Student: The target is a DUF5655 domain-containing protein: MNKFGFLTDKANISFESHLVNLGKDIEILLVNLREFVLSLGDNVIEEVRPHRIVYAKSLTFRYFLDIYPKNNDLIIGIRKNRKDPTKEYVVSNTQEIQSIEPEIKEAYESI

The starting nanobody is: DVQLVESGGGLVQPGGSLRLSCAASESISGWRLIAWYRQGPGEQRELVAVITRSGWTIYADSVKGRFTISRDNAKNMVYLLMSNLRPEDTAVYYCNRLGSGPWGQGTQVTVSS

Predicted complex (target, then binder):
Amino acid sequence: MNKFGFLTDKANISFESHLVNLGKDIEILLVNLREFVLSLGDNVIEEVRPHRIVYAKSLTFRYFLDIYPKNNDLIIGIRKNRKDPTKEYVVSNTQEIQSIEPEIKEAYESI
Amino acid sequence: DVQLVESGGGLVQPGGSLRLSCAASESISGWRLIAWYRQGPGEQRELVAVITRSGWTIYADSVKGRFTISRDNAKNMVYLLMSNLRPEDTAVYYCNRLGSGPWGQGTQVTVSS
């Protein structure tokens, strides 16, 4: 059992498992966003869960980004610090991803 | 400002193979998404394949298993290897930086029945 009660060992749920039932447009958005987030720094940890993908910094274990893949969009939660509520966006195209990238980078830097 | 030049199209029999090339006028190493599109007679341009900077690939269902997209960052080239071609693959093929900019002239692929 891992910390979330799933019957998995250290070979966690794969990122690819989130692609199986996505439309091609949303698959492209998800992979595009992932490429950006992983590029933010070597200390980014990707944690794949059954319904979302979570990103944290390795030294702090603080989550700054949640991605919930849906059939027609991505729901993206951004956390800039521990005190503020998570800010959510619903995005369905590349331009919307590009528009929130600066806020994601700010959250990565501040968390 | 960025130019993408497609080449490698031609006339081919069903079941045949072609390799399309796309030459970019600038470095592609930082491009997160590059795609091949196609447009058949009287049809809208449709996405065929995508490749990411890290090499992840995504294919339209109609071409999956038959087409392979690749990129060579050192040569600023993107490729589409097409095999087991069908008449319905007949189209003008374009490469493009996904979510960006001007289209090239494309390269015609004709699969004769």
């Amino acid at each position: 059992m891992n910390k979330f009660g799933f019957l998995t060992d250290k070979a966690n749920i794969s990122f690819e498992s989130h692609l199986v039932n996505l439309g091609k447009d949303i698959e492209i958005l998800l992979v595009n966003l992932r490429e950006f987030v992983l590029s933010l720094g070597d200390n980014v940890i990707e944690e794949v869960r059954p319904h979302r993908i979570v990103y944290a910094k390795s030294l702090t274990f603080r989550y700054f980004l949640d991605i919930y893949p849906k059939n027609n969009d991505l729901i993206i939660g951004i956390r800039k610090n521990r005190k503020d509520p998570t800010k959510e966006y619903v995005v369905s195209n590349t331009q919307e991803i590009q528009s929130i990238e600066p806020e994601i980078k700010e959250a990565y830097e501040s968390i | 400002d960025v130019q993408l030049v497609e080449s490698g199209g031609g006339l081919v029999q069903p079941g045949g193979s072609l390799r399309l090339s796309c030459a970019a006028s600038e470095s592609i190493s930082g491009w997160r998404l590059i795609a091949w599109y196609r447009q058949g007679p009287g049809e809208q341009r449709e996405l065929v394949a995508v490749i990411t900077r890290s090499g992840w690939t995504i294919y339209a269902d109609s071409v999956k298993g038959r087409f392979t997209i690749s990129r060579d960052n050192a040569k600023n080239m993107v490729y589409l290897l097409m095999s087991n071609l069908r008449p319905e693959d007949t189209a003008v093929y374009y490469c493009n930086r996904l979510g960006s900019g001007p289209w090239g002239q494309g390269t015609q692929v004709t699969v004769s029945s």

Tutor: Every structure and outcome here is computed rather than measured, with each design judged at its predicted interface.

Student: Numbering sequentially along each chain, the first variant carries R32E, L33I, S54P and L98I. Binder R32 hydrogen-bonds to target N32, lies against E35 and F36, and forms a salt bridge with E101. Binder L33 touches target N32, S54 hydrogen-bonds to target E35, and L98 grazes target I28. True or false: predicted binding falls below that of the start.

Tutor: True, by a wide margin, and no reliable pose emerges. Glutamate probably repels the target's E35 and E101, while proline removes a hydrogen-bonding hydroxyl. The start remains the running best.

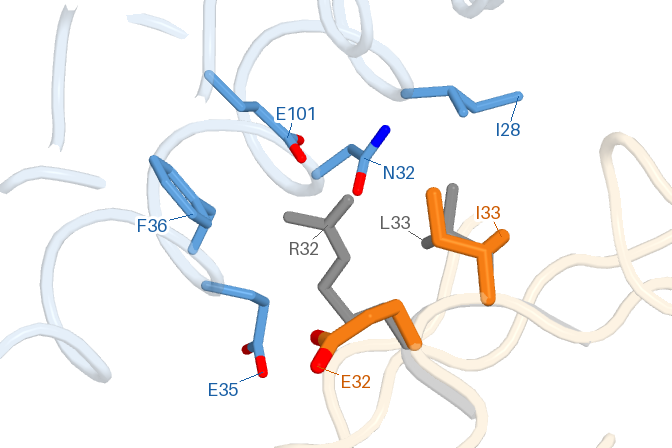
R32E and L33I overlaid on the earlier pose, with old side chains gray, new ones orange, and target residues including N32, E35 and E101 blue. Each close-up shows one of several predicted models, with close polar atoms joined by dashes; the text follows the consensus of the predictions, so the two can differ.

Student: Next come L33V, S54Y, Y59D and L98N. The old residues meet target N32, E35, K24 and, faintly, I28, with Y59 using a backbone hydrogen bond. Is this a tighter or a looser predicted binder?

Tutor: Looser, with its placement uncertain. Tyrosine may be too bulky for serine's spot beside target E35, though any of the four could contribute.

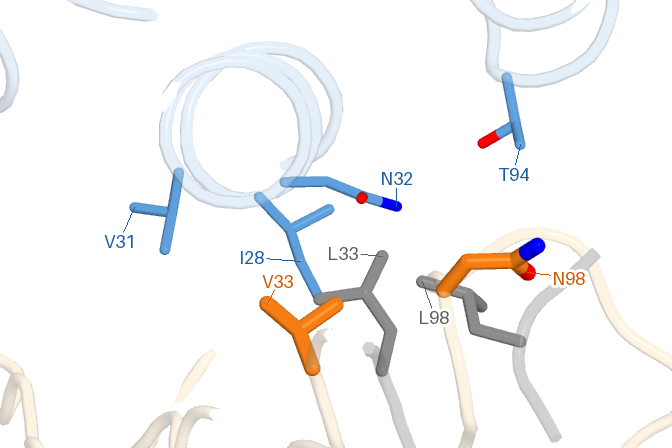
L33V and L98N near target I28, V31, N32 and T94.

Student: Characterise the effect of L33F, T52N, Y59A and G99L. Binder T52 rests against target V31 and hydrogen-bonds to E35. L33 and Y59 meet target N32 and K24, and G99 skims target Q95.

Tutor: Strongly unfavourable: predicted binding suffers, and the model cannot settle on a pose. Phenylalanine and asparagine may fit poorly against the target helix bearing V31, N32 and E35.

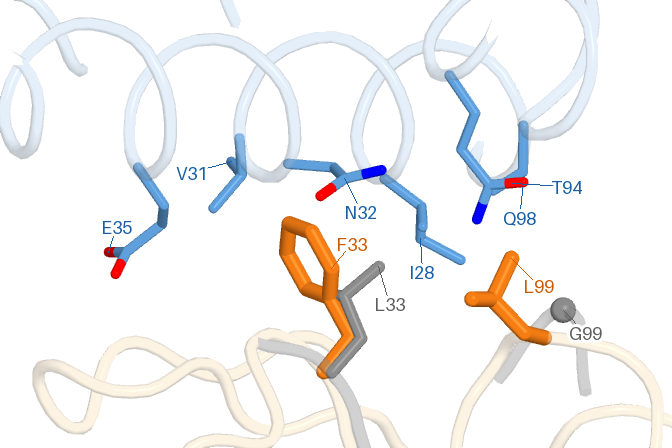
L33F and G99L overlaid on the earlier pose, near target N32, T94 and Q98.

Student: Would ordering R32K with V50Y be expected to give me a better binder? R32 reaches target N32, E35, F36 and E101, and V50 sits against target I28.

Tutor: No, a far worse one in the prediction, with no dependable pose. Lysine keeps the charge but lacks arginine's flat, hydrogen-bonding head, and tyrosine may crowd target I28. Either could explain it.

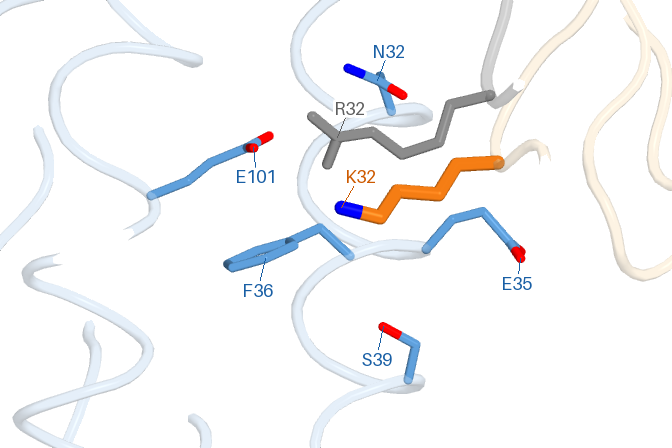
R32K among target N32, E35, F36 and E101.

Student: Take R32F, W56R, Y59R and G99K. W56 lies across target E16, L19 and V31, R32 pairs with target E101, Y59 bonds to target K24, and G99 hardly reaches the target. Is this variant modelled to bind more tightly or more loosely?

Tutor: Much more loosely, and its contacts are unresolved. Plausibly, losing the salt bridge and putting a charge beside target L19 and V31 both hurt.

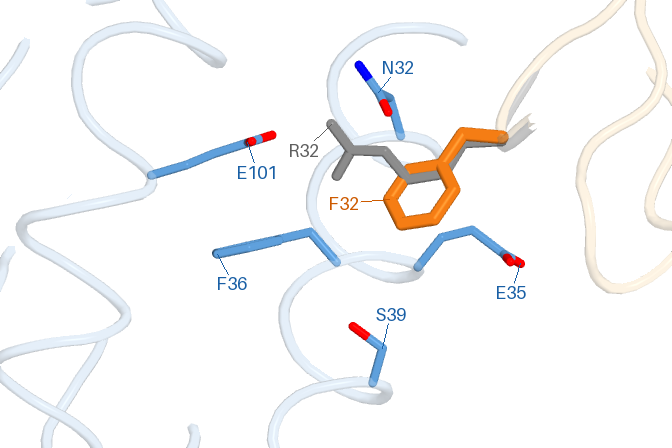
R32F overlaid on the earlier pose, near target N32, E35, F36 and E101.

Student: L33Q and Y59M change the residues meeting target N32 and K24. True or false: the binder is no longer predicted to bind as well as the running best.

Tutor: True, it does far worse and has no clear placement. Methionine can still offer a backbone hydrogen bond, so the cost may lie in losing leucine's nonpolar packing or some structural support from the tyrosine ring.

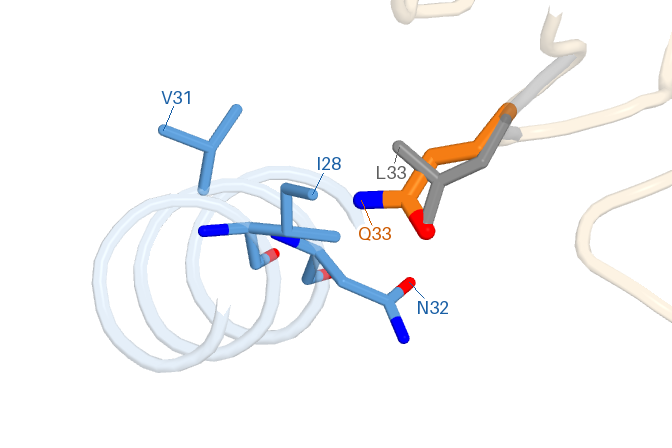
L33Q overlaid on the earlier pose, near target I28, V31 and N32.

Student: I58 touches target E27 and I28, and L98 only brushes target I28. Is the variant with I58L and L98I a tighter or a looser predicted binder?

Tutor: Neither; it roughly matches the running best and is not kept. L58 holds only target E27, while I98 settles against target I28 and W56 gains target F15. However, V50 loses target I28, and target K24 loses both its hydrogen bond with Y59 and its salt bridge with binder D61. Gains and losses seem to cancel.

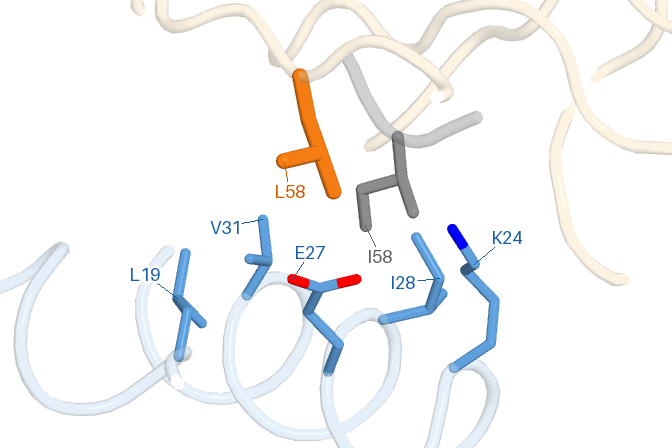
I58L near target K24, E27, I28 and V31.

Student: Characterise the effect of R32N and I58Y, which replace the arginine paired with target E101 and the isoleucine on target E27 and I28.

Tutor: Very unfavourable for predicted binding, leaving no trustworthy pose. Asparagine is short and neutral, so it cannot form that salt bridge, and tyrosine may be too large to lie against the helix.

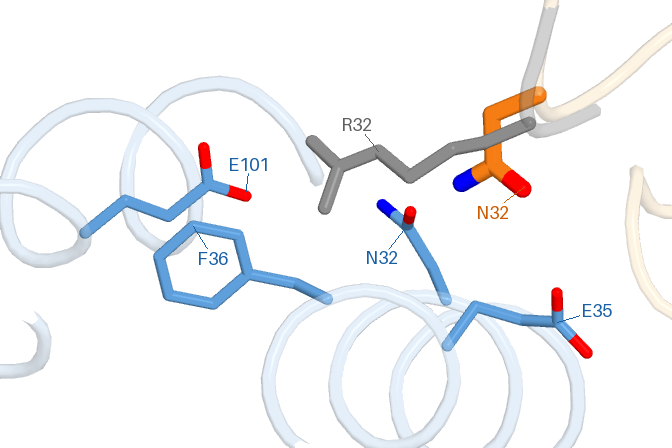
R32N overlaid on the earlier pose, near target N32, E35, F36 and E101.

Student: In CDR2, R53 only grazes target E35 and S39, while W56 covers target E16, L19 and V31. Would R53A with W56I give me a better binder?

Tutor: Yes, a better predicted binder, and it becomes the running best. A53 still just skims target E35, I56 touches only target E16, and I58 gains target K24. A smaller residue at 56 may let the loop sit closer, though the substitutions are not tested apart.

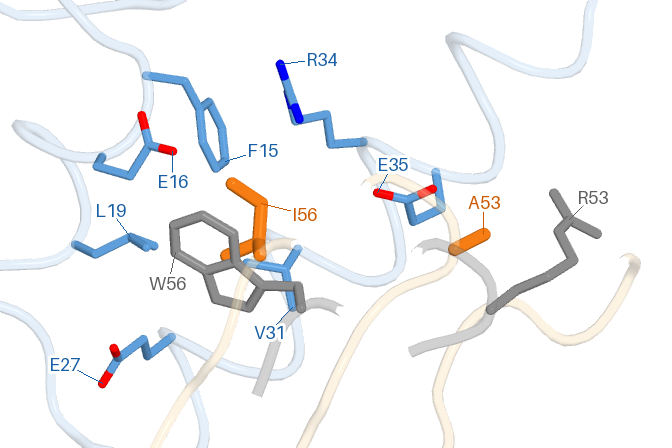
W56I and R53A near target E16, L19, V31 and E35.

Student: On that design come L33P, I56V, I58Q and Y59F. Here L33 touches target V31 and N32, I56 meets target E16, I58 spans target K24, E27, I28 and V31, and Y59 bonds to target K24. Is modelled binding tighter or looser?

Tutor: Far looser, with no well-defined complex. Proline may distort CDR1, and glutamine puts a polar group where isoleucine covers nonpolar surface.

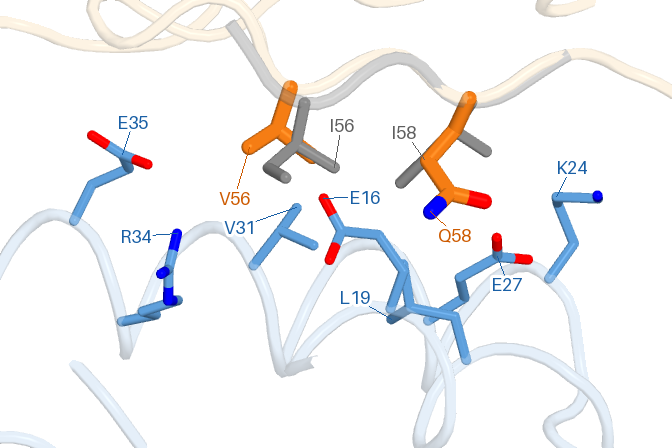
I58Q and I56V overlaid on the earlier pose, near target E16, K24, E27 and V31.

Student: Now R32N, T52L, A53G and I58L. R32 and T52 hydrogen-bond to target N32 and E35 respectively, A53 has little contact, and I58 lies along the helix. True or false: predicted binding drops.

Tutor: True, steeply, and the pose is uncertain. A likely cause is losing the arginine's salt bridge together with the threonine's hydroxyl.

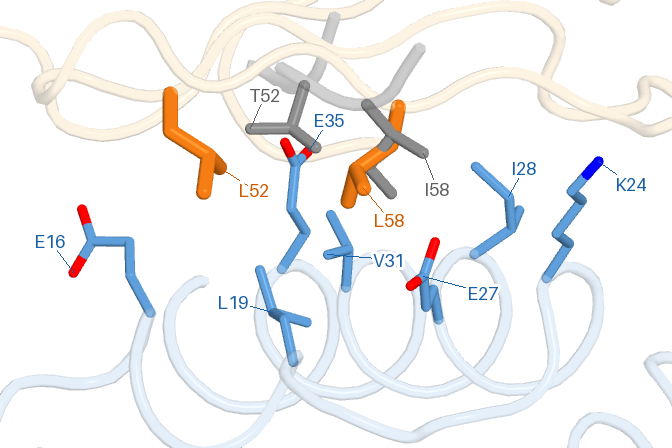
I58L and T52L near target E27, I28, V31 and E35.

Student: In CDR3, L98 rests on target I28, while the next three residues make no lasting contact. With L98Y, G99L, S100G and G101K, is the predicted binder tighter or looser?

Tutor: Tighter, and all four carry forward. Y98 keeps the contact with target I28, and L99 now reaches target T94. Binder G100 and K101 make no steady contact, so the added packing is a plausible, unproven explanation.

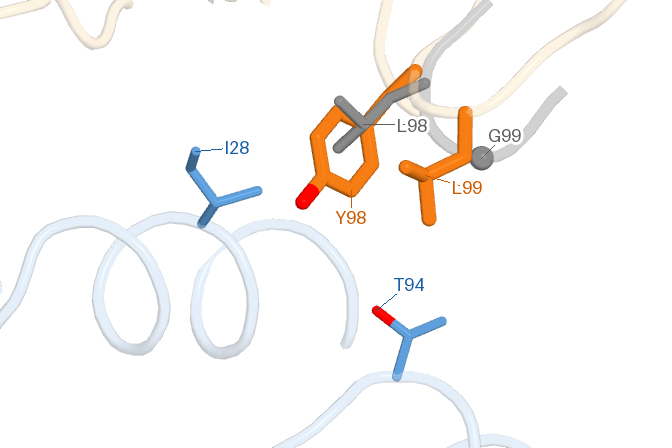
L98Y and G99L beside target I28 and T94.

Student: Characterise the effect of T52Y and Y98V. T52 sits against target V31 and bonds to E35, and Y98 covers target I28.

Tutor: Sharply unfavourable in the prediction, with no convincing pose. A ring probably overfills the space at 52, and valine may be too short at 98.

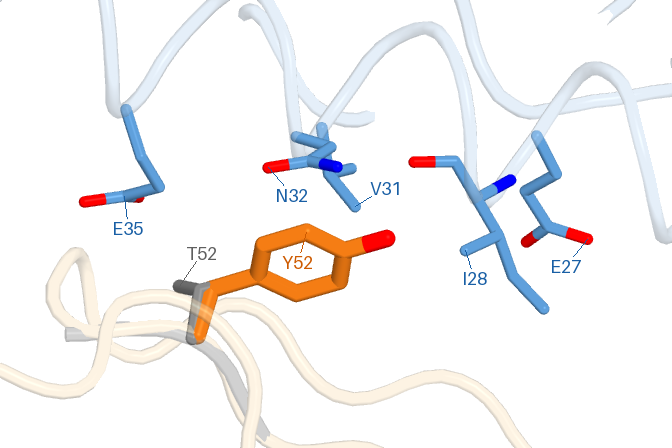
T52Y overlaid on the earlier pose, near target V31, N32 and E35.

Student: Would R32N, T52S, A53R and I56W give me a better binder? At present R32 spans target N32, E35, F36 and E101, T52 meets target V31 and E35, A53 grazes target E35, and I56 touches target E16.

Tutor: No, a far worse one is predicted. The new asparagine keeps only packing against target E35. S52 still bonds to that glutamate, R53 stays peripheral, and W56 regains target L19 and V31. Elsewhere, L33 loses target V31 and S54 loses a hydrogen bond to target R34. Dismantling R32's network looks like the main cost.

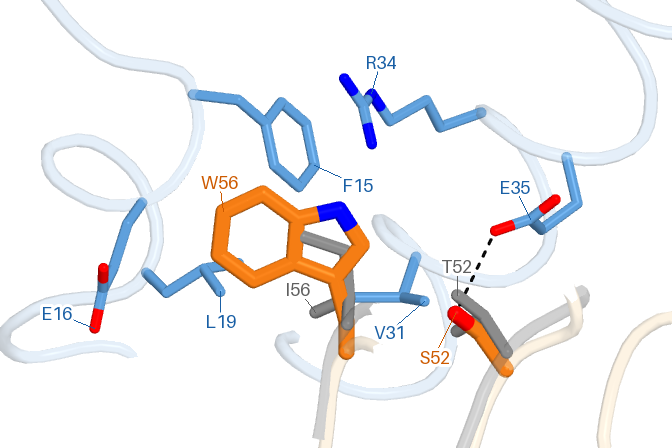
I56W and T52S near target E16, L19, V31 and E35.

Student: What about just T52S and A53R, at those two positions beside target E35? Is that expected to bind more tightly or more loosely?

Tutor: More tightly, making it the running best. S52 keeps the hydrogen bond and packing with target E35 but leaves V31, which binder I56 now touches. R53 hardly engages. Serine may supply the useful hydroxyl with less bulk. The comparison also pins the previous variant's decline on R32N, I56W or both.

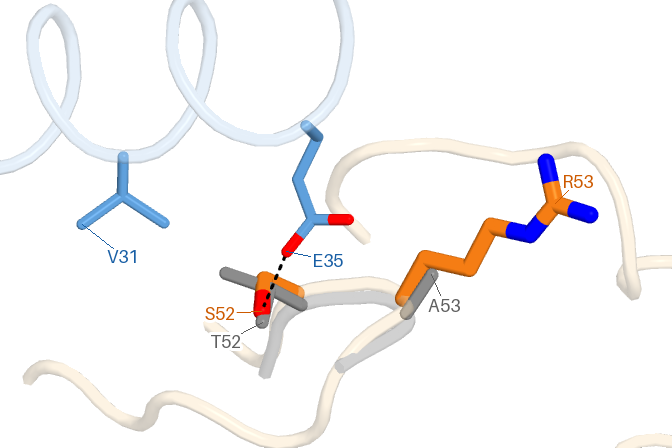
T52S and A53R beside target V31 and E35.

Student: Next are I28F, R32N, S52A and I56W. The binder's own I28 has no steady contact, R32 holds its usual network, S52 bonds to target E35, and I56 touches target E16 and V31. True or false: modelled binding weakens.

Tutor: True, greatly. Binder F28 stays unengaged, and binder N32 and A52 merely rest against target E35. S54 also loses its bond to target R34. Although W56 adds target L19 and I58 adds target K24, extra packing apparently cannot replace the lost polar interactions.

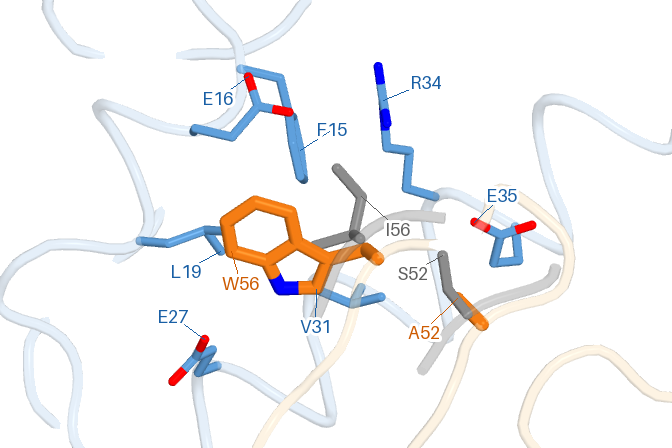
I56W and S52A near target E16, L19, V31 and E35.

Student: V50 and Y98 both press against target I28. Is the variant with V50E and Y98Q a tighter or a looser predicted binder?

Tutor: Much looser, with no reliable placement. Burying a charge and an amide against isoleucine probably strips away their water without offering partners in return.

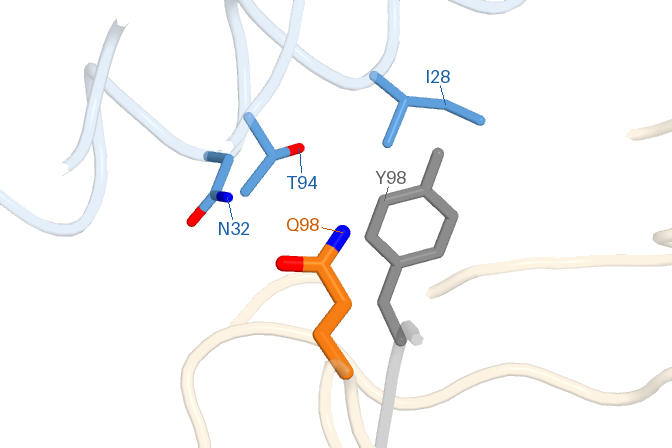
Y98Q overlaid on the earlier pose, near target I28, N32 and T94.

Student: Characterise the effect of L33I, S52D, I58L and Y59W. L33 touches target N32, S52 and Y59 bond to target E35 and K24, and I58 covers target E27, I28 and V31.

Tutor: Highly unfavourable for computed binding, and the new contacts cannot be read. Aspartate beside target E35 suggests charge repulsion, though the three changes of shape may matter too.

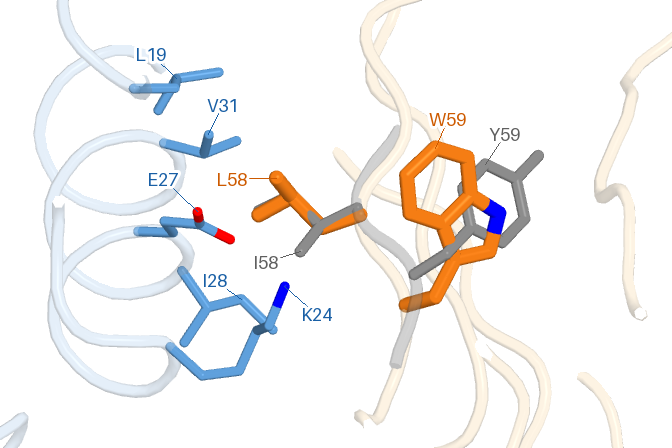
I58L and Y59W near target K24, E27, I28 and V31.

Student: Would ordering L33F with Y98F, at the positions touching target N32 and I28, give me a better binder?

Tutor: No, the prediction is far worse, without a settled pose. Position 98 already tolerates leucine, which has no hydroxyl, so crowding at 33 seems the likelier cause.

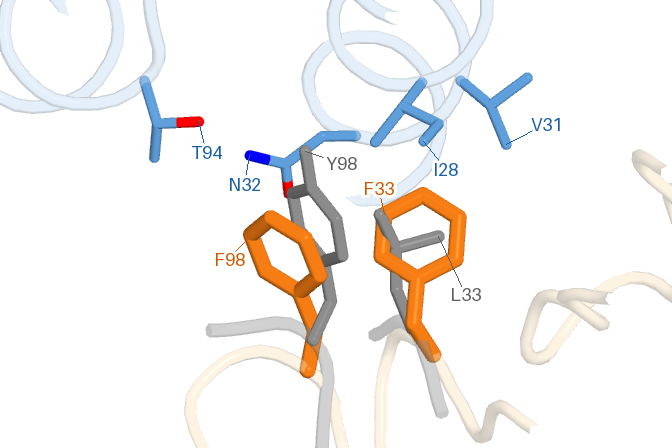
L33F and Y98F near target I28, V31, N32 and T94.

Student: Which design comes out best overall?

Tutor: The one carrying T52S, W56I, L98Y, G99L, S100G and G101K, with position 53 back to arginine. It is predicted to bind far better than the start, in a confidently modelled pose: DVQLVESGGGLVQPGGSLRLSCAASESISGWRLIAWYRQGPGEQRELVAVISRSGITIYADSVKGRFTISRDNAKNMVYLLMSNLRPEDTAVYYCNRYLGKPWGQGTQVTVSS

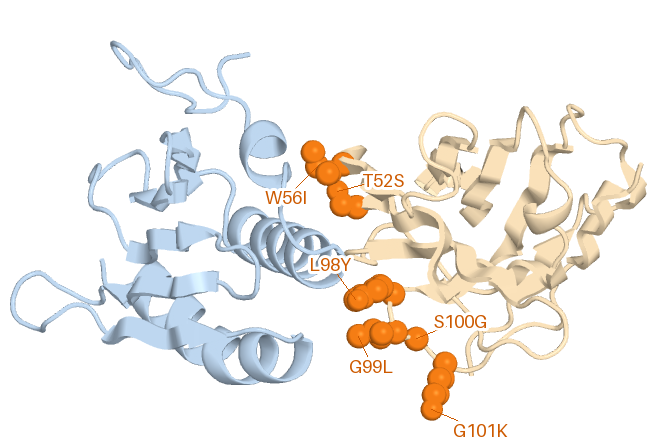
The final complex, with the target pale blue, the binder pale orange, and side chains that differ from the start as orange spheres.

Student: So what does this target want from a binder?

Tutor: The predictions favour polar anchors beside a snug nonpolar patch. The anchors are arginine at binder position 32, reaching target N32, E35, F36 and E101, and small hydroxyl side chains at 52 and 54 for target E35, with 54 also bonding to target R34. Binder Y59's backbone and D61's charge hold target K24.

For packing, they favour leucine at 33 against target N32, valine at 50 and tyrosine at 98 against target I28, isoleucines at 56 and 58 around target V31, and leucine at 99 against target T94.

They disfavour replacing R32 or L33, acidic residues near target E35, bulky residues at 50 or 52, and charges or amides against target I28. Since every variant combines substitutions, each single-position preference remains an inference.